# Swapping side chains on a nanobody against a predicted metal-binding protein

The target is a predicted metal-binding protein, possibly a single domain of it. The site spans two helices and nearby loops, where lysines surround a few hydrophobic side chains. All structures and binding effects here are computed predictions, and they may be mistaken.

Target sequence: MGMKIGILHCLEATKVCAGCGCLDAFNLKKGSFTEYAKDDVLAAYFTCNGCKKQNCASPKEDKGMIEKVKRLQSEGIDVVHVGVCCENADGGFCERIEEIVEMIELKGIQIKNRTHV

Starting nanobody: QVQLQESGGGLVQAGGSLRLSCAASGSISDDDEYGWYRQAPGKEREFVATIDESGTTRYADSVKGRFTISRDNAKNTVYLQMNSLKPEDTAVYYCAVSQYKTGDEYRLRIYWGQGTQVTVSS

Here is the predicted structure of the unmutated complex.
Amino acid sequence: MGMKIGILHCLEATKVCAGCGCLDAFNLKKGSFTEYAKDDVLAAYFTCNGCKKQNCASPKEDKGMIEKVKRLQSEGIDVVHVGVCCENADGGFCERIEEIVEMIELKGIQIKNRTHV
Amino acid sequence: QVQLQESGGGLVQAGGSLRLSCAASGSISDDDEYGWYRQAPGKEREFVATIDESGTTRYADSVKGRFTISRDNAKNTVYLQMNSLKPEDTAVYYCAVSQYKTGDEYRLRIYWGQGTQVTVSS
Repeated sequence: MGMKIGILHCLEATKVCAGCGCLDAFNLKKGSFTEYAKDDVLAAYFTCNGCKKQNCASPKEDKGMIEKVKRLQSEGIDVVHVGVCCENADGGFCERIEEIVEMIELKGIQIKNRTHV
Repeated sequence: QVQLQESGGGLVQAGGSLRLSCAASGSISDDDEYGWYRQAPGKEREFVATIDESGTTRYADSVKGRFTISRDNAKNTVYLQMNSLKPEDTAVYYCAVSQYKTGDEYRLRIYWGQGTQVTVSS
């Protein structure tokens, strides 16, 4: 059986990003997806649900994020790639993404950085 | 509040078996999820296995086929059966419980045990 892959991306970026770069990278096995095989599938595509600008609760208090992480677990997601849109200016993830990544890793789901680059 | 106590660790020769137990007490529920993690000296803590409220399990690739996680809700206890042990399995093993608030508000709380040492000699 092939691997099930997810992509986590920034909600704010979705105001202008149609997801083409990430999806193109996965479909053509480019960027961070070069090692995946034909039978590996993209099975999740989800956002961080918001950030400080939107006065959002922390991910561990965010019902929607809790449900998303439990769904990744129940759907058998093996690895989640974190899109470049989730990076701040210094190359690290924003604080919210870092917490979400911790929640996902705790469930035994691998985290890999980046998508089309 | 939840308190966790691991037991069953020890010294065993390579190829041997151990069974770890983690007894949970306090405000524990059948809906809670359990996990086992381990940390070797000088390394980051790593995922070993989880079991959710429905009994669905997940394992790290390094332990698949050798380790089995199970739960006994009547005793609020999670187990880790470790077979075909290798020196690379030497670590402190921690159990954890993930709890969610009920009703319309969810809040994830994670409780950790103090750990139990497993040493696998060649």

Residues are numbered sequentially along each chain, not by an antibody scheme. Each step alters the template, the best design so far, and is judged against it.

## E53->W

Binder E53, in CDR2, forms a salt bridge with target K70. Can tryptophan take its place?

Predicted binding is greatly reduced, and the nanobody finds no reliable placement. Losing the charge and adding bulk may both contribute.

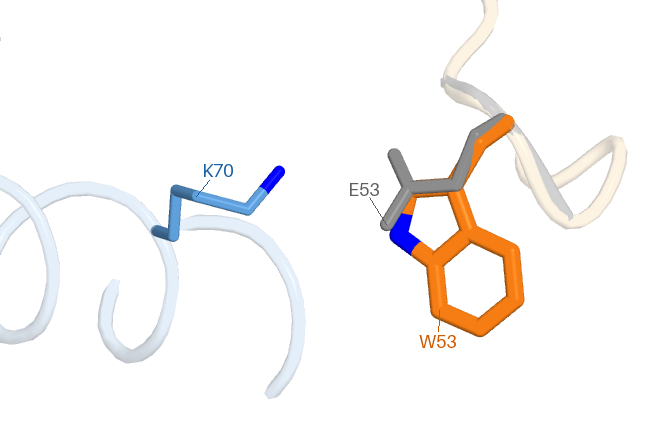
E53->W near target K70, with the variant overlaid on the earlier pose, the old side chain gray, the new one orange and target residues blue. Here and below, any dashes link polar atoms that lie close in one sampled model; the description keeps to bonds found in a majority of the models.

## R58->N

Binder R58, also in CDR2, hydrogen-bonds to the backbone of target I77 and K107 and rests against G108. What does a shorter, neutral residue do?

It is expected to help, and becomes part of the template. N58 lies against target Q73, which gains a hydrogen bond from binder T50. Although binder E53 and S98 lose polar contacts, shedding a positive charge may suit this lysine-rich surface.

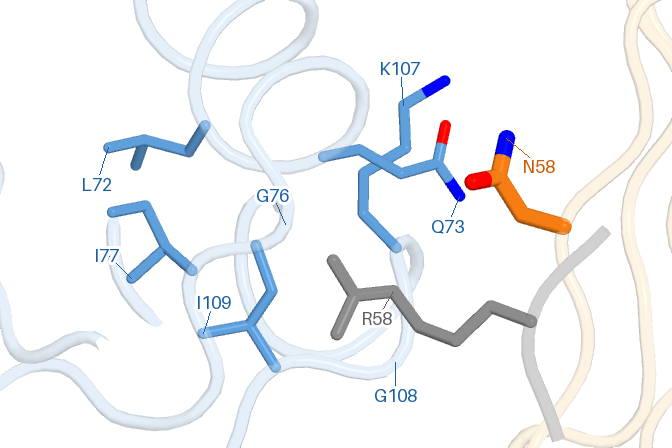
R58->N with target Q73, I77, K107 and G108.

## Y106->P

Binder Y106, in CDR3, lies against target K63 and I66. How does proline fare?

It is a poorer predicted binder. P106 touches only K63, and neighboring binder R107 loses its salt bridge to target E61. Proline's rigid backbone may reshape the loop.

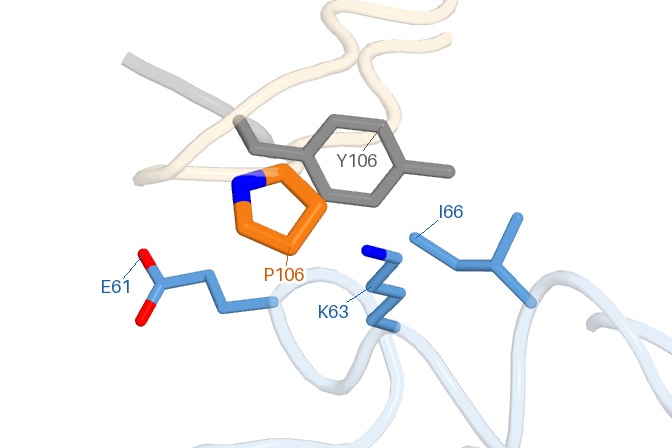
Y106->P with target E61, K63 and I66.

## Y100->H + Y106->I

Binder Y100, in CDR3, covers target I66 and K70 and hydrogen-bonds to K107, while binder Y106 meets target K63 and I66. What if both shrink?

The pair comes out behind in the prediction. H100 keeps only target I66, and binder I106 only K63. Reduced coverage and the missing hydrogen bond are plausible causes.

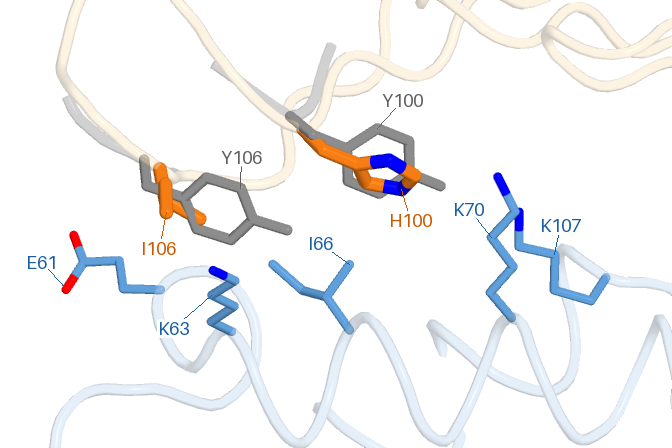
Y100->H + Y106->I with target K63, I66, K70 and K107.

## Y106->H + L108->R

Binder Y106 sits on target K63 and I66. Binder L108, also in CDR3, touches target K60 and M103 and shares a backbone hydrogen bond with K60. Do polar replacements fit?

They are predicted to be very harmful, leaving no dependable pose. Arginine beside target K60 could be repelled, though histidine may share the blame.

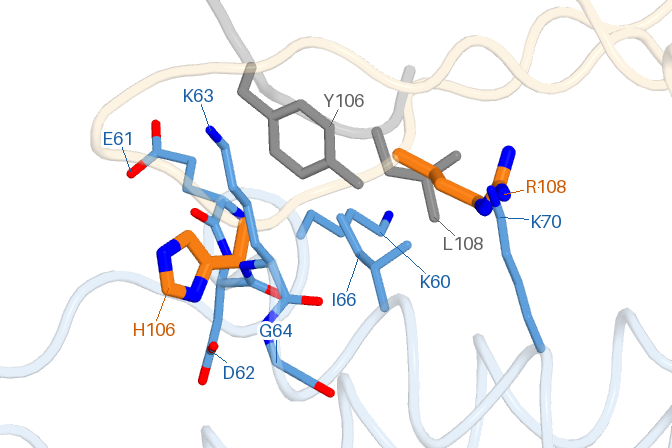
Y106->H + L108->R overlaid on the earlier pose, near target K60, K63 and I66.

## Y106->K + L108->N

With binder Y106 on target K63 and I66, and binder L108 on target K60 and M103, what about lysine and asparagine?

Predicted binding falls sharply, and the pose becomes uncertain. Plausibly, the new lysine faces a like charge while asparagine gives up hydrophobic contact.

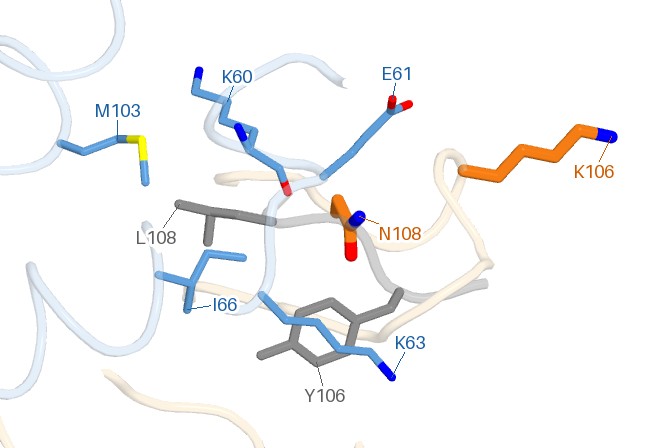
Y106->K + L108->N overlaid on the earlier pose, near target K60, K63, I66 and M103.

## Y100->S + L108->P

Binder Y100 contacts target I66, K70 and K107, and binder L108 meets target M103 and the backbone of K60. Can serine and proline stand in?

This is a far poorer predicted binder, without a trustworthy pose. Serine removes a broad ring and proline cannot donate a backbone hydrogen bond, so either could matter.

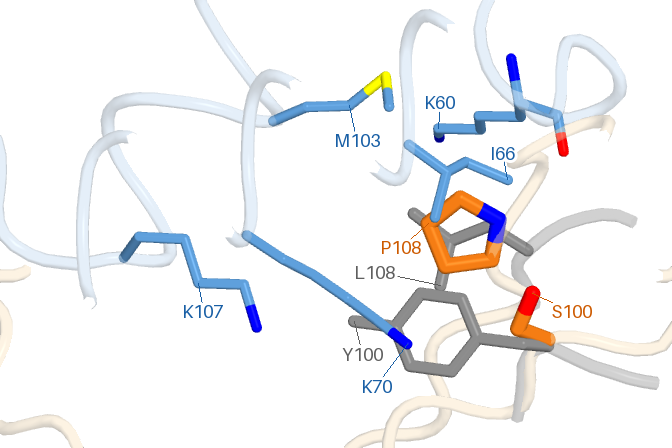
Y100->S + L108->P overlaid on the earlier pose, near target K60, I66, K70 and K107.

## S29->T + N58->K

Binder S29, in CDR1, has no lasting target contact, and binder N58 touches target Q73. What follows from threonine and lysine?

The pair is expected to hurt badly. T29 still makes no lasting contact, and K58 trades target Q73 for G108. The restored positive charge is a likely suspect, though it is not tested alone.

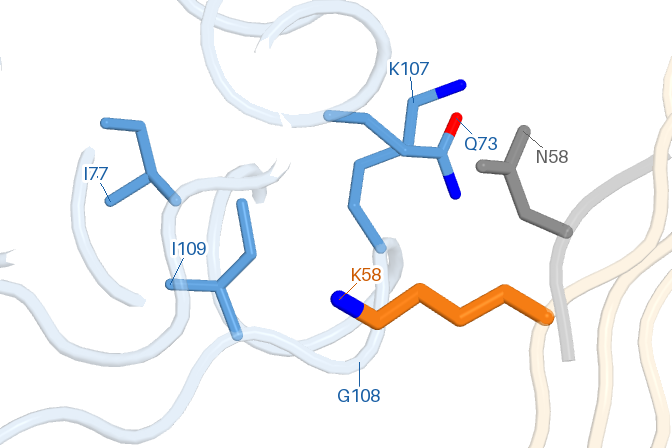
N58->K with target Q73, K107 and G108.

## T56->N + S98->I

Neither binder T56, in CDR2, nor binder S98, in CDR3, holds a steady target contact in this template. Does swapping them matter?

Predicted binding is improved, and both swaps are carried forward. N56 stays clear of the target, while I98 joins binder Y37, I110 and W112 around target L106. Binder L108 lets go of target M103. Fuller burial of the target leucine may explain the gain, but a contribution from N56 cannot be excluded.

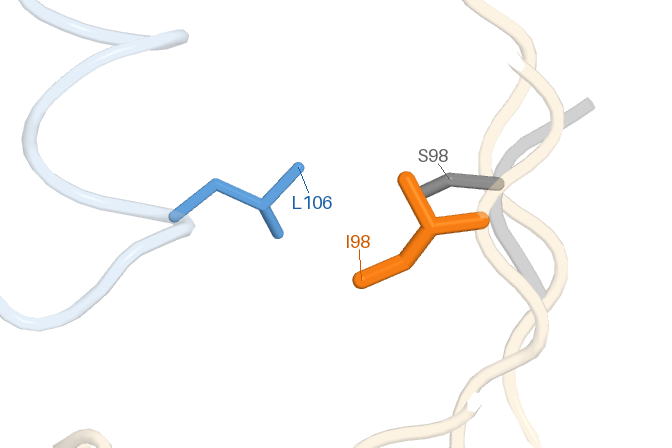
S98->I with target L106.

## Y106->R + R107->Q

Binder Y106 rests on target K63 and I66, and binder R107 forms a salt bridge with target E61. Can the positive charge move one position along?

The variant comes out far behind in the prediction. R106 only grazes target E61, and Q107 touches it without a salt bridge. The charge seems to need its original position, though the lost ring may also count.

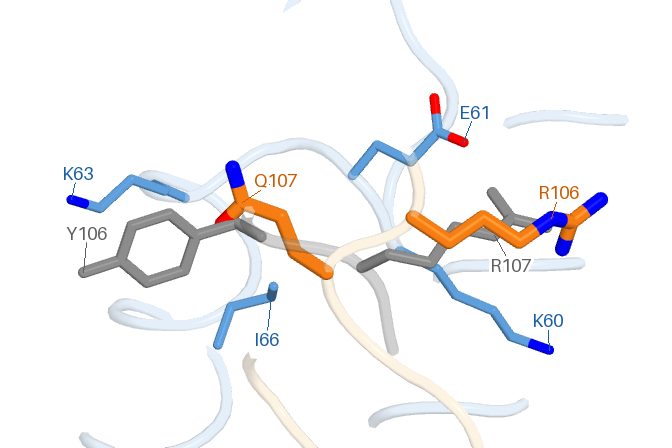
Y106->R + R107->Q with target E61, K63 and I66, the old binder overlaid on the new pose.

## Y106->T

What if threonine alone replaces binder Y106 against target K63 and I66?

The swap is predicted to be about neutral, so the template keeps tyrosine. T106 touches target E61 and K63, and binder L108 regains target M103. The ring appears dispensable here, perhaps because, unlike proline, threonine preserves the salt bridge next door.

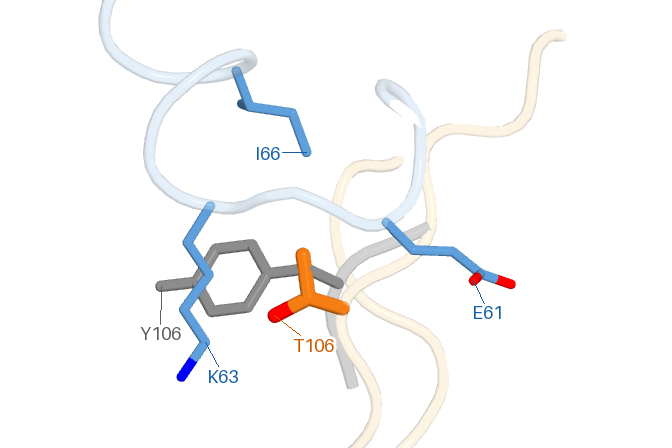
Y106->T with target E61, K63 and I66.

## E53->R + Y106->G

In this template binder E53 again pairs with target K70, and binder Y106 meets target K63 and I66. How do a reversed charge and a glycine fare?

Predicted binding is much reduced. R53 makes no stable contact, and G106 merely brushes target K60, E61 and K63. Repulsion from K70 and a looser CDR3 are both possible reasons.

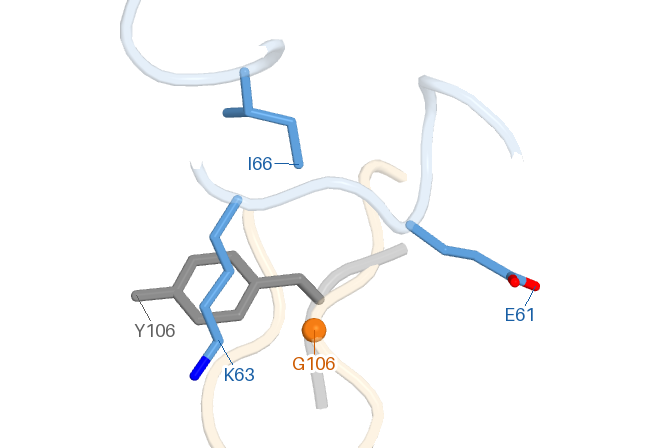
Y106->G with target E61, K63 and I66.

## N58->Y + I110->V

Binder N58 now touches and hydrogen-bonds to target Q73, while binder I110, in CDR3, sits on target L106. What happens when one grows and the other shrinks?

The result is a better predicted binder and the new template. Y58 spreads across target Q73 and S74, and V110 keeps target L106. The ring's wider coverage may help, but the two effects cannot be separated.

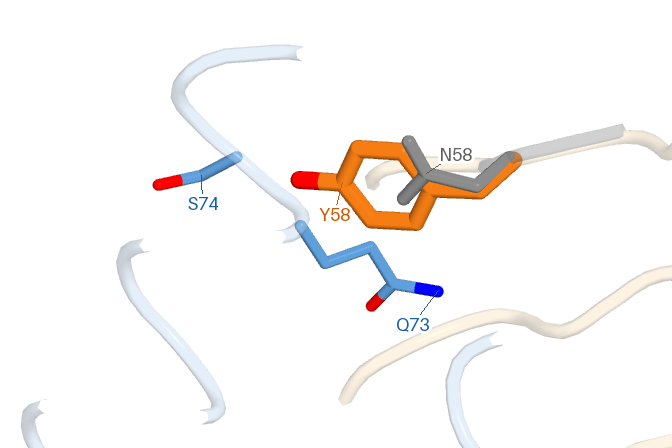
N58->Y with target Q73 and S74.

## Y58->L

Binder Y58 spans target Q73 and S74. Will leucine serve?

It is predicted to do great harm. L58 keeps Q73 but loses S74. Since the smaller asparagine also does well here, this polar patch may favor an uncharged side chain with a polar tip.

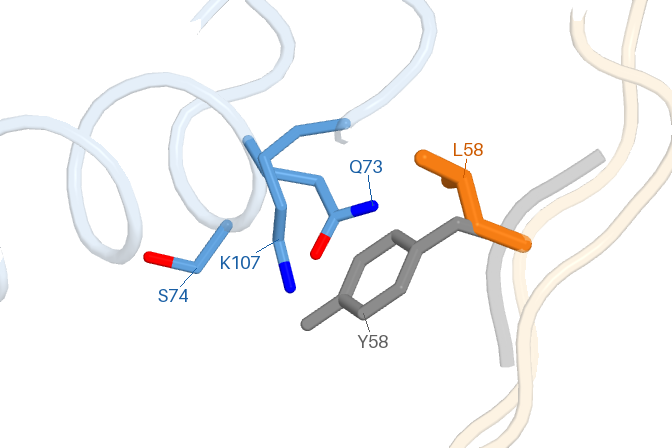
Y58->L with target Q73, S74 and K107.

## E33->W + L108->D

Binder E33, in CDR1, forms a salt bridge with target K107. Binder L108 now lies against target K60 and L106, keeping its backbone bond. Do tryptophan and aspartate suit these spots?

They are expected to hurt severely, and no convincing pose emerges. Either the lost salt bridge or a charge beside the target leucine could be responsible.

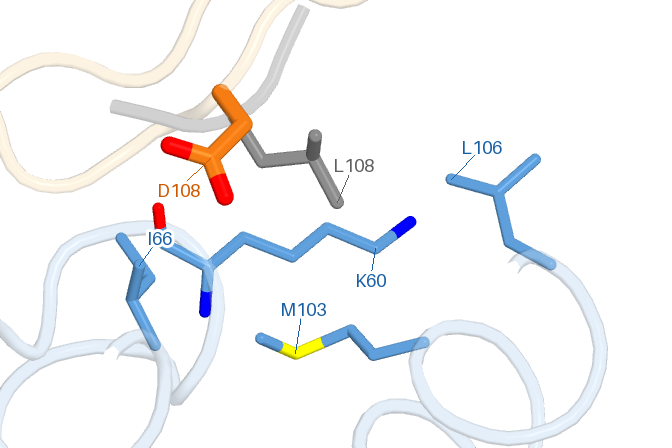
L108->D overlaid on the earlier pose, near target K60, M103 and L106.

## R107->P + L108->V

Binder R107 pairs with target E61, and binder L108 touches target K60 and L106. What do proline and valine bring?

Predicted binding drops steeply. P107 touches target K60 instead of E61. V108 keeps the backbone bond but trades target L106 for I66, and binder E53 loses target K70. Two missing salt bridges may explain much of the decline.

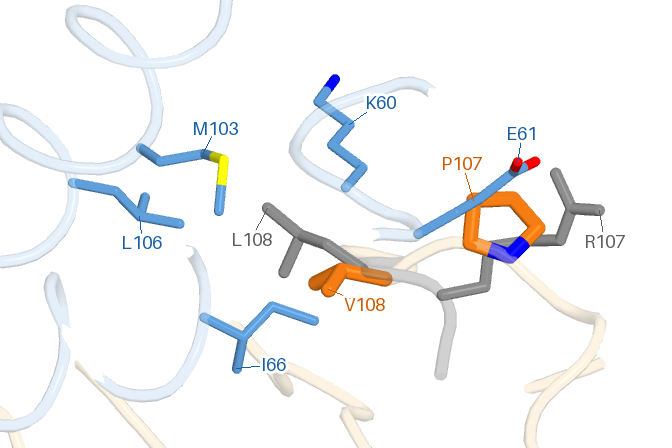
R107->P + L108->V with target K60, E61, I66 and L106.

## The resulting design

The best design carries T56->N + R58->Y + S98->I + I110->V. It is a far better predicted binder than the start, with a confidently modelled interface.

Final nanobody: QVQLQESGGGLVQAGGSLRLSCAASGSISDDDEYGWYRQAPGKEREFVATIDESGNTYYADSVKGRFTISRDNAKNTVYLQMNSLKPEDTAVYYCAVIQYKTGDEYRLRVYWGQGTQVTVSS

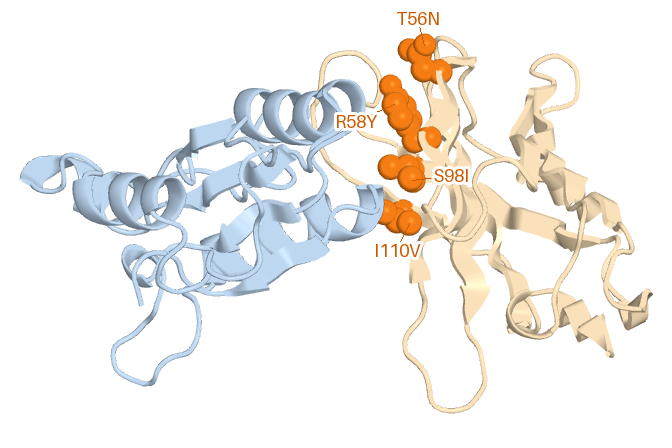
The final complex, with the target pale blue, the binder pale orange and side chains that differ from the start as orange spheres.

## What this target wants

The predictions favor a hydrophobic cluster around target L106, built from binder Y37, I98, L108, V110 and W112, with F47 against target K107 and G108. They favor complementary charges around it: binder E33 for target K107, binder E53 for target K70, and binder R107 for target E61.

Binder Y100 covers target I66 and K70, and binder L108 bonds to the backbone of target K60. Both look worth keeping, although they are only ever swapped alongside other residues. Near target Q73, where binder T50 makes a hydrogen bond, position 58 does best with tyrosine or asparagine. Binder position 106 accepts tyrosine or threonine.

The predictions argue against breaking the salt bridges, adding positive charge near the target's lysines, placing leucine at binder position 58, and putting proline in binder positions 106 to 108.